Researcher: A tyrosine at the end of a helix, with glutamates close by on either side, marks this site on an ArsR-related transcription regulator from Thermoplasma. The binder is an antibody Fv, numbered sequentially along each chain.

Target: MSHYISIMESSCKVIKLRSPDLSDYEDREKIVESLASKVRLAILDLMVEYGEVCTCELVPALGLSQPTITIHLSKLYEAGIIEKREVKKFTFYHINPRYSGIVESVLRLR

Starting heavy and light chains: VH: EVQLQESGTELVKPGASVKISCKASGYTFTVAYMHWVKQRPEQGLEWIGYISTFDGKTKYNEKFKVKATLTADQSSSTAYMQLNSLTSEDSAVYFCKRAGYTPSQGEYWGQGTTLTVSS VL: DIELTQSPSSLSASLGGKVTITCKASQDIIMNVGWYQHKPGKGPRLLIHYAAILQPGIPSRFRGSGSGRDYSFSISNLEGGDIATYYCLQRYDGYTFGGGTKLEIK

Here is the predicted structure of the unmutated complex.
Amino acid sequence: MSHYISIMESSCKVIKLRSPDLSDYEDREKIVESLASKVRLAILDLMVEYGEVCTCELVPALGLSQPTITIHLSKLYEAGIIEKREVKKFTFYHINPRYSGIVESVLRLR
Amino acid sequence: EVQLQESGTELVKPGASVKISCKASGYTFTVAYMHWVKQRPEQGLEWIGYISTFDGKTKYNEKFKVKATLTADQSSSTAYMQLNSLTSEDSAVYFCKRAGYTPSQGEYWGQGTTLTVSS
Amino acid sequence: DIELTQSPSSLSASLGGKVTITCKASQDIIMNVGWYQHKPGKGPRLLIHYAAILQPGIPSRFRGSGSGRDYSFSISNLEGGDIATYYCLQRYDGYTFGGGTKLEIK
Repeated sequence: MSHYISIMESSCKVIKLRSPDLSDYEDREKIVESLASKVRLAILDLMVEYGEVCTCELVPALGLSQPTITIHLSKLYEAGIIEKREVKKFTFYHINPRYSGIVESVLRLR
Repeated sequence: EVQLQESGTELVKPGASVKISCKASGYTFTVAYMHWVKQRPEQGLEWIGYISTFDGKTKYNEKFKVKATLTADQSSSTAYMQLNSLTSEDSAVYFCKRAGYTPSQGEYWGQGTTLTVSS
Repeated sequence: DIELTQSPSSLSASLGGKVTITCKASQDIIMNVGWYQHKPGKGPRLLIHYAAILQPGIPSRFRGSGSGRDYSFSISNLEGGDIATYYCLQRYDGYTFGGGTKLEIK
């Protein structure tokens, strides 16, 4: 890798690439960041298995505290990866079908 | 739209084996949990097991652990259930099933495969 | 394995009436119970999950309740379209169906 820098200093003509506007990637960054957690991937895999899940079910399934589960669900929800519905005293979460493709792709990683 | 298309009606002899297929169409096969359910008129519904279509891991109802073998083929988007050592008790309708992504989608069920075991 | 004892095995009721079906688990299943409707020639249809939570599009005349080991399912204002076999399902540890209840409406 230092070989690349050395080439630029001695004989390389600078190739001008287009200058991307990084703000175009902020929403994508939030989506990808929301998926970067083994806990959140496990939550999504449970949603694939069961359709929709509530916090009450996730606590014993993952062995994590309810506040911890809520933080993870909030990260997925704020990124738009999951949707929720409130029924009586429960909140149920499910995969947003708009993002089912990326969720499937990430869960397929080997 | 997700559809689960099962193999057609099967007529087989006692002692034989049969392999029932469930072909998924749509963008859902590779990370699904495909369940199999047995339905008999007088005994109702029985859960057989599931297979993860990603890694092939299975969970079986203990009653069916020897009778049934679940497999999946990602390249053809098809899940399979093999039933061994068939008897008249295996005559049933067999459904494949998976969860939908949203509550409004509910569950996706195959049309059912009728298996008749007769001498 | 967790057993579900569903009662009764059959019911006969009048249009506009109410029926109640019970499901008793062999151990505490912490609300992990669903209720299915199964009509001949169709796949089973999930009506209620987590003991009391209606699926979208299911009329509120279908109700579930219970906790621990004891769960109930009721249908009020019975309609001809409610003729079916009904099953409870536990998903607390593995999956187990109840024995089913055949509902006829006279």

Modeller: The structures and outcomes, however plausible, are all computed rather than measured. Each step is compared with the incumbent, the best design up to that point.

Researcher: Can I order heavy Ser52Arg without worrying about losing binding?

Modeller: Yes, predicted binding improves greatly. The serine in CDR-H2 has no lasting contact with the target, whereas arginine forms a salt bridge with target Asp45. Some neighbouring contacts shift, but the likely cause is a long, positive side chain reaching an acid that serine cannot. This becomes the incumbent.

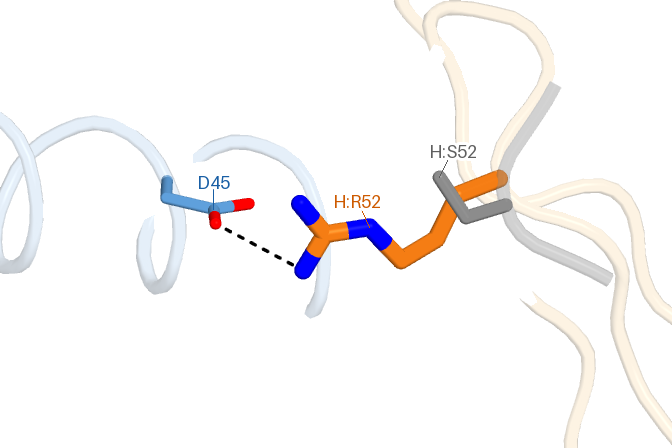
Heavy Ser52Arg beside target Asp45, with the old side chain gray, the new one orange and target residues blue. Dashes in these pictures mark polar contacts in a single prediction; some don't hold up in repeat predictions, and the text doesn't count them.

Researcher: Is light Asn32Asp a gain, a loss or neutral?

Modeller: A predicted loss. The CDR-L1 asparagine only grazes target Glu57. Aspartate is similar in shape but puts a negative charge beside that glutamate, and the two probably repel. Light Leu54 also loses its backbone hydrogen bond to target Arg85. Asparagine stays.

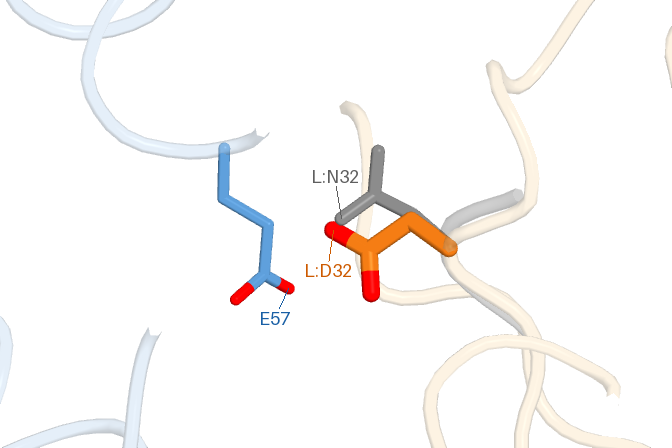
Light Asn32Asp beside target Glu57.

Researcher: With heavy Val31Ile, does the binder become less sticky?

Modeller: No, it is predicted to be about equally sticky. In CDR-H1, either side chain rests against target Val48, Glu104 and Arg108. There seems to be room for the extra carbon, but it finds no new partner. The incumbent keeps valine.

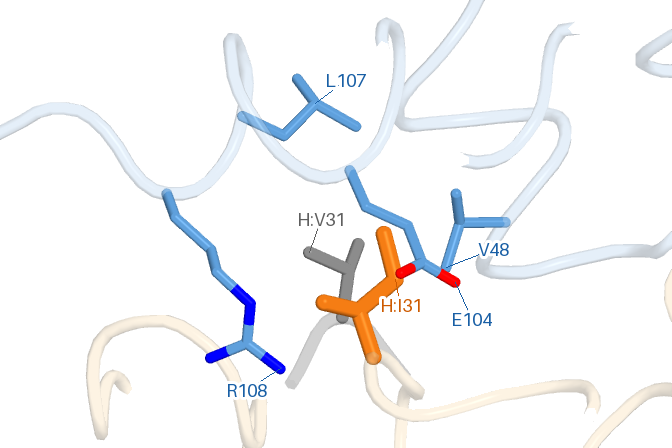
Heavy Val31Ile with target Val48, Glu104, Leu107 and Arg108.

Researcher: Can I order light Ala52Glu without losing binding?

Modeller: Yes, binding is expected to improve. The incumbent's CDR-L2 alanine hardly reaches Lys88, in a target loop. Glutamate makes both a salt bridge and a backbone hydrogen bond with that lysine. The site is largely acidic, but this edge is basic, which plausibly explains why an acid suits it. The substitution is carried forward.

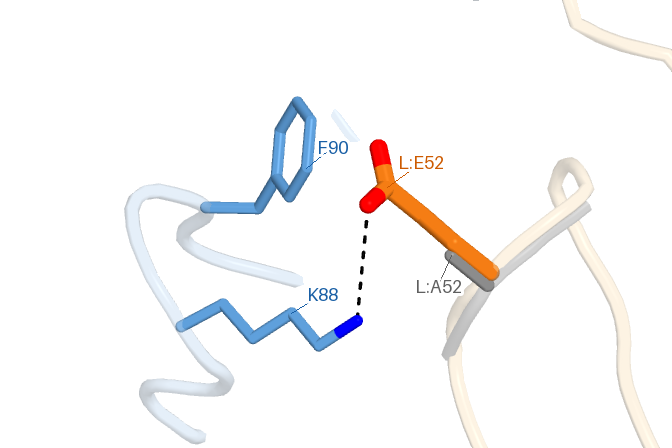
Light Ala52Glu with target Lys88 and Phe90.

Researcher: How would you label light His49Lys?

Modeller: As a loss in predicted binding. This framework histidine hydrogen-bonds to target Glu52 and lies against both it and target Phe92. Lysine gains a salt bridge with the glutamate, but gives up the phenylalanine contact and brings its charge close to target Arg85. Those costs apparently outweigh the new pairing, so histidine remains.

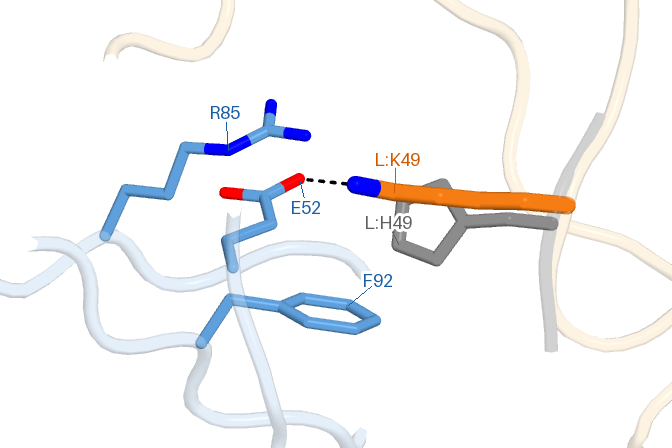
Light His49Lys with target Glu52, Arg85 and Phe92.

Researcher: Does the reversion heavy Arg52Ser make the binder less sticky?

Modeller: Yes, far less sticky in the prediction. The salt bridge to target Asp45 disappears, and serine offers nothing stable in its place. Heavy Phe54 regains contact with target Arg108 and Arg110, which evidently does not compensate. The arginine still matters with light Glu52 present, and it stays.

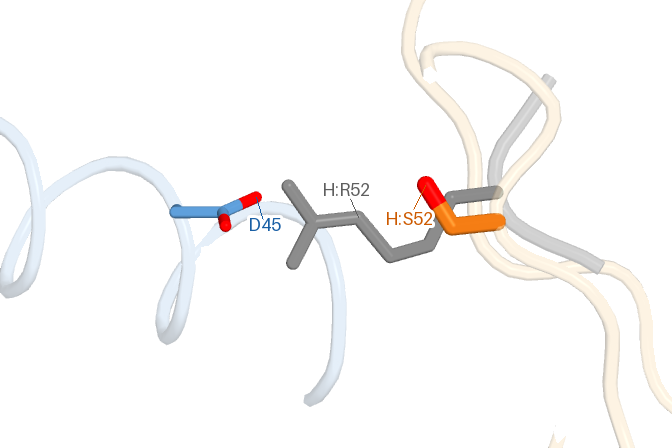
Heavy Arg52Ser beside target Asp45.

Researcher: Could I order heavy Val31Asn with no worry about binding?

Modeller: No, predicted binding drops sharply. Valine nestles among target Val48, Glu104, Leu107 and Arg108, while asparagine keeps only Glu104. The aliphatic residues and the carbon stems of the charged ones offer a greasy surface, probably a poor home for a polar amide. Valine is retained.

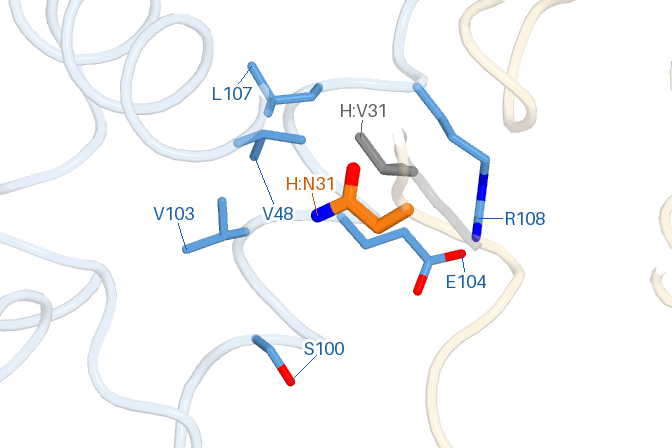
Heavy Val31Asn with target Val48, Ser100, Val103, Glu104, Leu107 and Arg108.

Researcher: Gain, loss or neutral for heavy Thr102Ser?

Modeller: Loss, according to the model. Both residues touch target His94 and Pro97 from CDR-H3, so the contacts alone do not explain it. Threonine's methyl group may fill the space more snugly or steady the loop. The incumbent is unchanged.

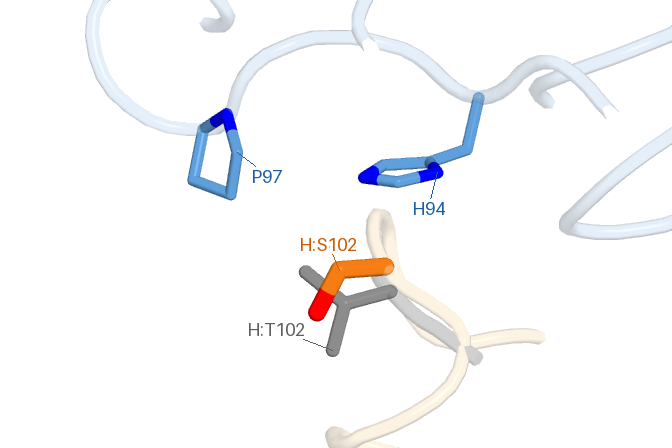
Heavy Thr102Ser with target His94 and Pro97.

Researcher: Is the binder less sticky with heavy Tyr33Phe?

Modeller: Yes, it is computed to be less sticky. The CDR-H1 ring still lies across target Asp45, Val48 and Glu49, but removing the hydroxyl removes the hydrogen bond to Asp45. With the other contacts preserved, that bond is the likely difference. Tyrosine stays.

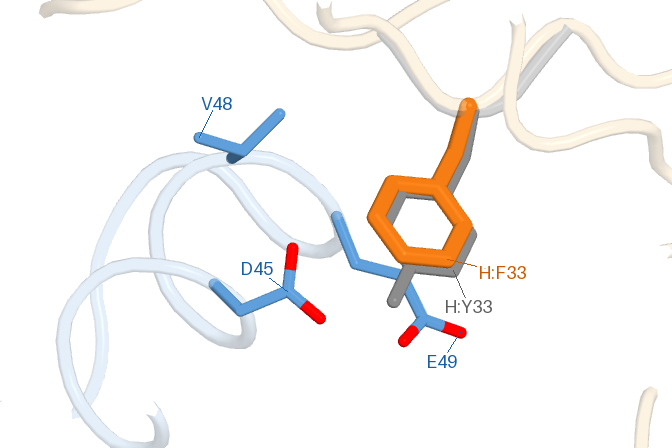
Heavy Tyr33Phe with target Asp45, Val48 and Glu49.

Researcher: Can I order light Ile53Met and keep the binding?

Modeller: No, the prediction is that binding drops. Either side chain in CDR-L2 meets the hydrophobic patch of Val87, Phe90 and Phe92 on the target's strands. With methionine, though, neighbouring light Glu52 loses its backbone hydrogen bond to target Lys88. The stiffer, branched isoleucine may hold the loop in place better, and it remains.

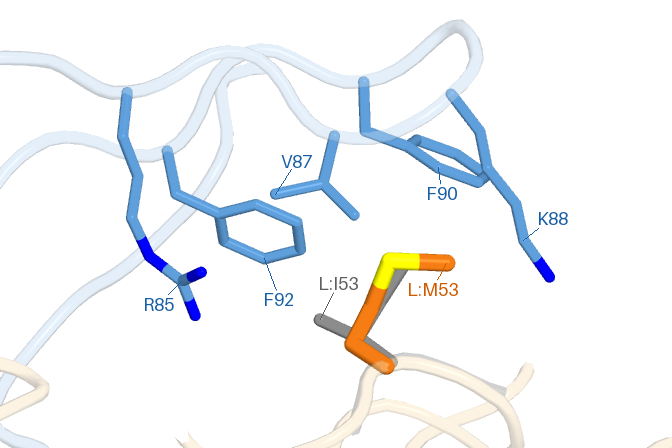
Light Ile53Met with target Arg85, Val87, Lys88, Phe90 and Phe92.

Researcher: What label does light Tyr95Asn get?

Modeller: A predicted loss. This CDR-L3 tyrosine hydrogen-bonds to target Glu49 and leans on target Tyr50, the residue you began with. Asparagine sustains neither contact. It can donate a hydrogen bond, but is presumably too short to reach, and it lacks a ring. The incumbent stands.

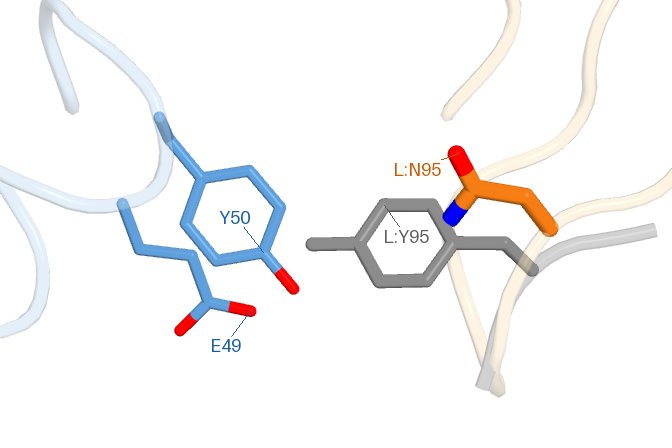
Light Tyr95Asn with target Glu49 and Tyr50.

Researcher: Does light Asn32Leu leave the binder less sticky?

Modeller: No, it is predicted to become stickier. Where asparagine only brushes target Glu57, leucine settles against it, probably using the glutamate's carbon stem without the repulsion that aspartate brings. Other contacts appear too: light Ile30 with target Pro60, heavy Phe54 with target Leu107, and a hydrogen bond from heavy Gln74 to target Arg108. Some of the benefit may therefore be indirect. This is the new incumbent.

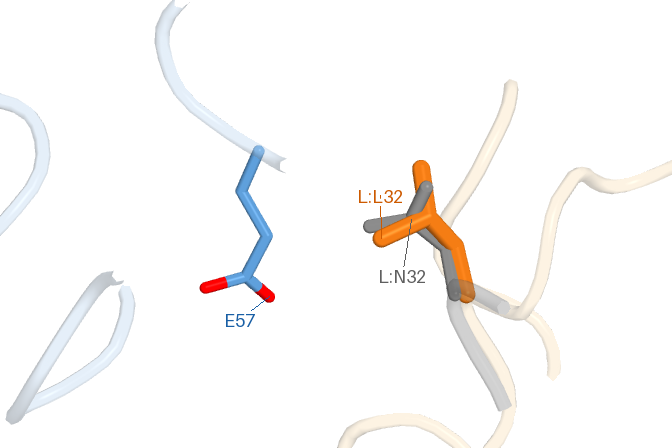
Light Asn32Leu beside target Glu57.

Researcher: Can I order light Arg91Glu without risking binding?

Modeller: No, expected binding falls steeply. The CDR-L3 arginine lies against target Tyr50 and forms a salt bridge with target Glu57. With glutamate, the model cannot place the binder reliably, so there are no new contacts to describe. Turning attraction to Glu57 into repulsion is a reasonable explanation. Arginine is kept.

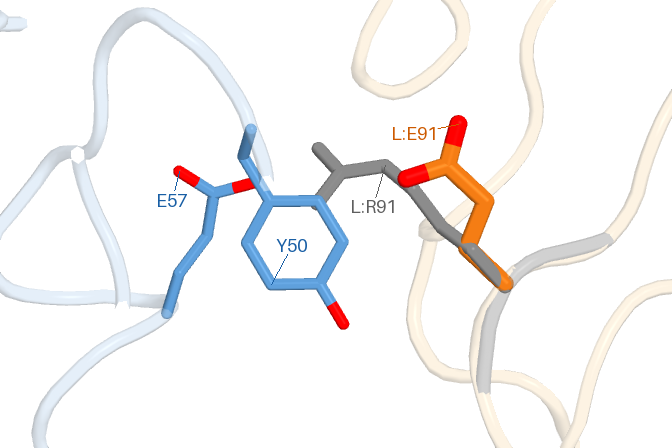
Light Arg91Glu laid onto the earlier design's pose, with target Tyr50 and Glu57.

Researcher: Would you call heavy Tyr33His a gain, a loss or neutral?

Modeller: A large predicted loss. Tyrosine bonds to target Asp45 while covering target Val48 and Glu49, and with histidine the whole binding arrangement becomes uncertain. Phenylalanine keeps the ring contacts and suffers less, so the smaller, more polar histidine may fail at both covering that surface and reaching the aspartate. Tyrosine holds its place.

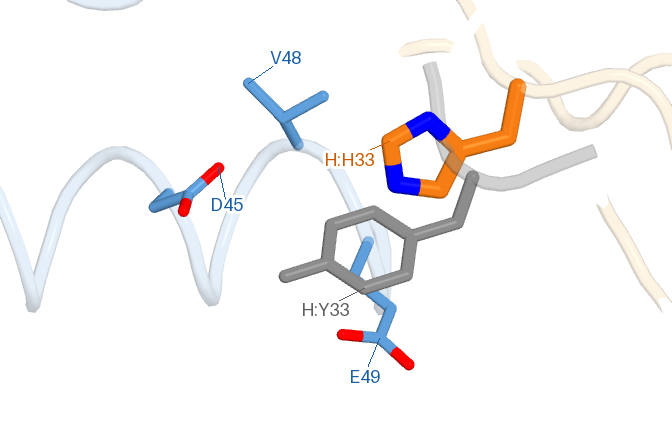
Heavy Tyr33His with target Asp45, Val48 and Glu49.

Researcher: Does light Ile30Leu reduce stickiness?

Modeller: No, modelled stickiness is about the same. The CDR-L1 isoleucine rests on target Pro60, and leucine only skims it. Loosening this contact costs nothing evident, which suggests it contributes little. The incumbent keeps isoleucine.

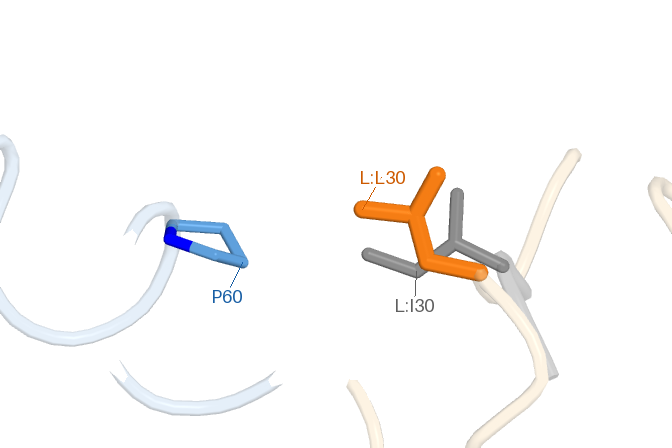
Light Ile30Leu beside target Pro60.

Researcher: Is heavy Pro103His safe to order, as far as binding goes?

Modeller: No, binding is predicted to drop a long way. The CDR-H3 proline fits against target Glu52, Arg85 and His94, and histidine retains only Arg85. Light His49 and Pro56 also lose their close contact with target Glu52 and Arg85 respectively, and heavy Thr30 loses its hydrogen bond to target Glu104. Such widespread changes suggest that the compact, rigid proline helps seat both chains. It stays.

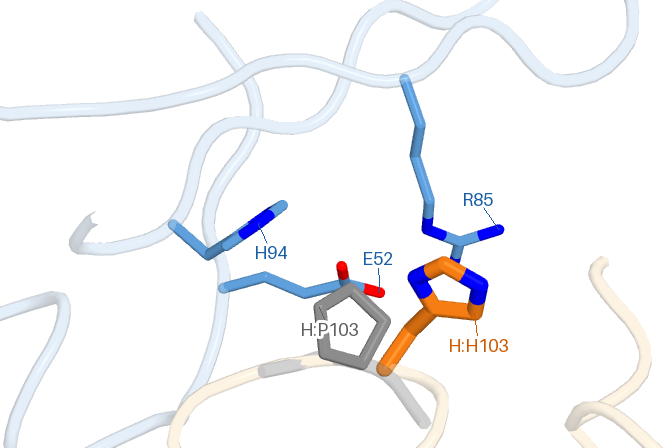
Heavy Pro103His with target Glu52, Arg85 and His94.

Researcher: And the label for heavy Val31Thr?

Modeller: A loss, as computed. Threonine has nearly valine's shape, with a hydroxyl replacing a methyl, and it keeps target Val48 and Glu104 but loses Arg108. With isoleucine neutral and asparagine much worse, the position appears to prefer a branched, nonpolar side chain. Valine remains.

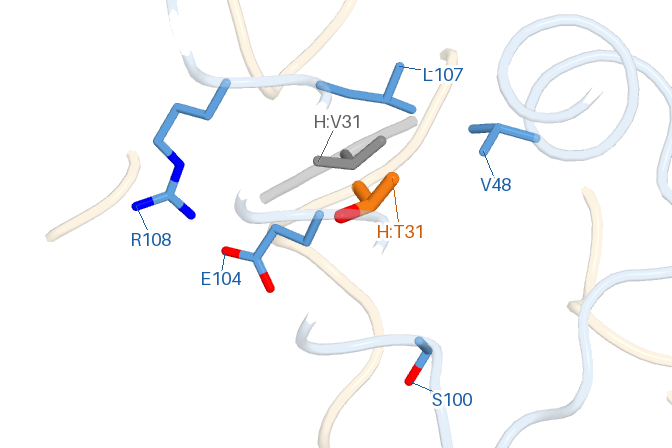
Heavy Val31Thr with target Val48, Ser100, Glu104, Leu107 and Arg108.

Researcher: Which design comes out best overall?

Modeller: The one carrying heavy Ser52Arg, light Ala52Glu and light Asn32Leu. Its predicted binding is far better than that of the starting design, and its interface is modelled with confidence.

Final heavy and light chains: VH: EVQLQESGTELVKPGASVKISCKASGYTFTVAYMHWVKQRPEQGLEWIGYIRTFDGKTKYNEKFKVKATLTADQSSSTAYMQLNSLTSEDSAVYFCKRAGYTPSQGEYWGQGTTLTVSS VL: DIELTQSPSSLSASLGGKVTITCKASQDIIMLVGWYQHKPGKGPRLLIHYAEILQPGIPSRFRGSGSGRDYSFSISNLEGGDIATYYCLQRYDGYTFGGGTKLEIK

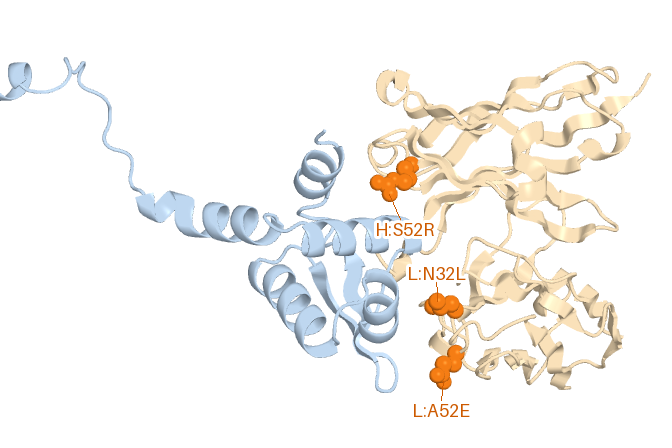
The whole final complex, with the target pale blue, the binder pale orange and the side chains that differ from the start as orange spheres.

Researcher: What does this target want from a binder?

Modeller: The predictions favor charges matched to their immediate neighbours: heavy Arg52 for target Asp45, light Arg91 for target Glu57, and light Glu52 for target Lys88. They also favor tyrosines that combine a ring with a hydroxyl, at heavy 33 for target Asp45 and Val48, and at light 95 for target Glu49 and Tyr50.

Around those, they favor close-fitting nonpolar side chains: valine or isoleucine at heavy 31, leucine at light 32, and isoleucine at light 53 over the target's phenylalanines. CDR-H3 does best with Thr102 and Pro103 intact, while light 30 accepts either isoleucine or leucine.

They argue against acids near target Glu57, polar residues at heavy 31, and shortening the arginine at heavy 52 or the tyrosines. They also prefer histidine to lysine at light 49, where a salt bridge comes with a nearby like charge and a lost aromatic contact.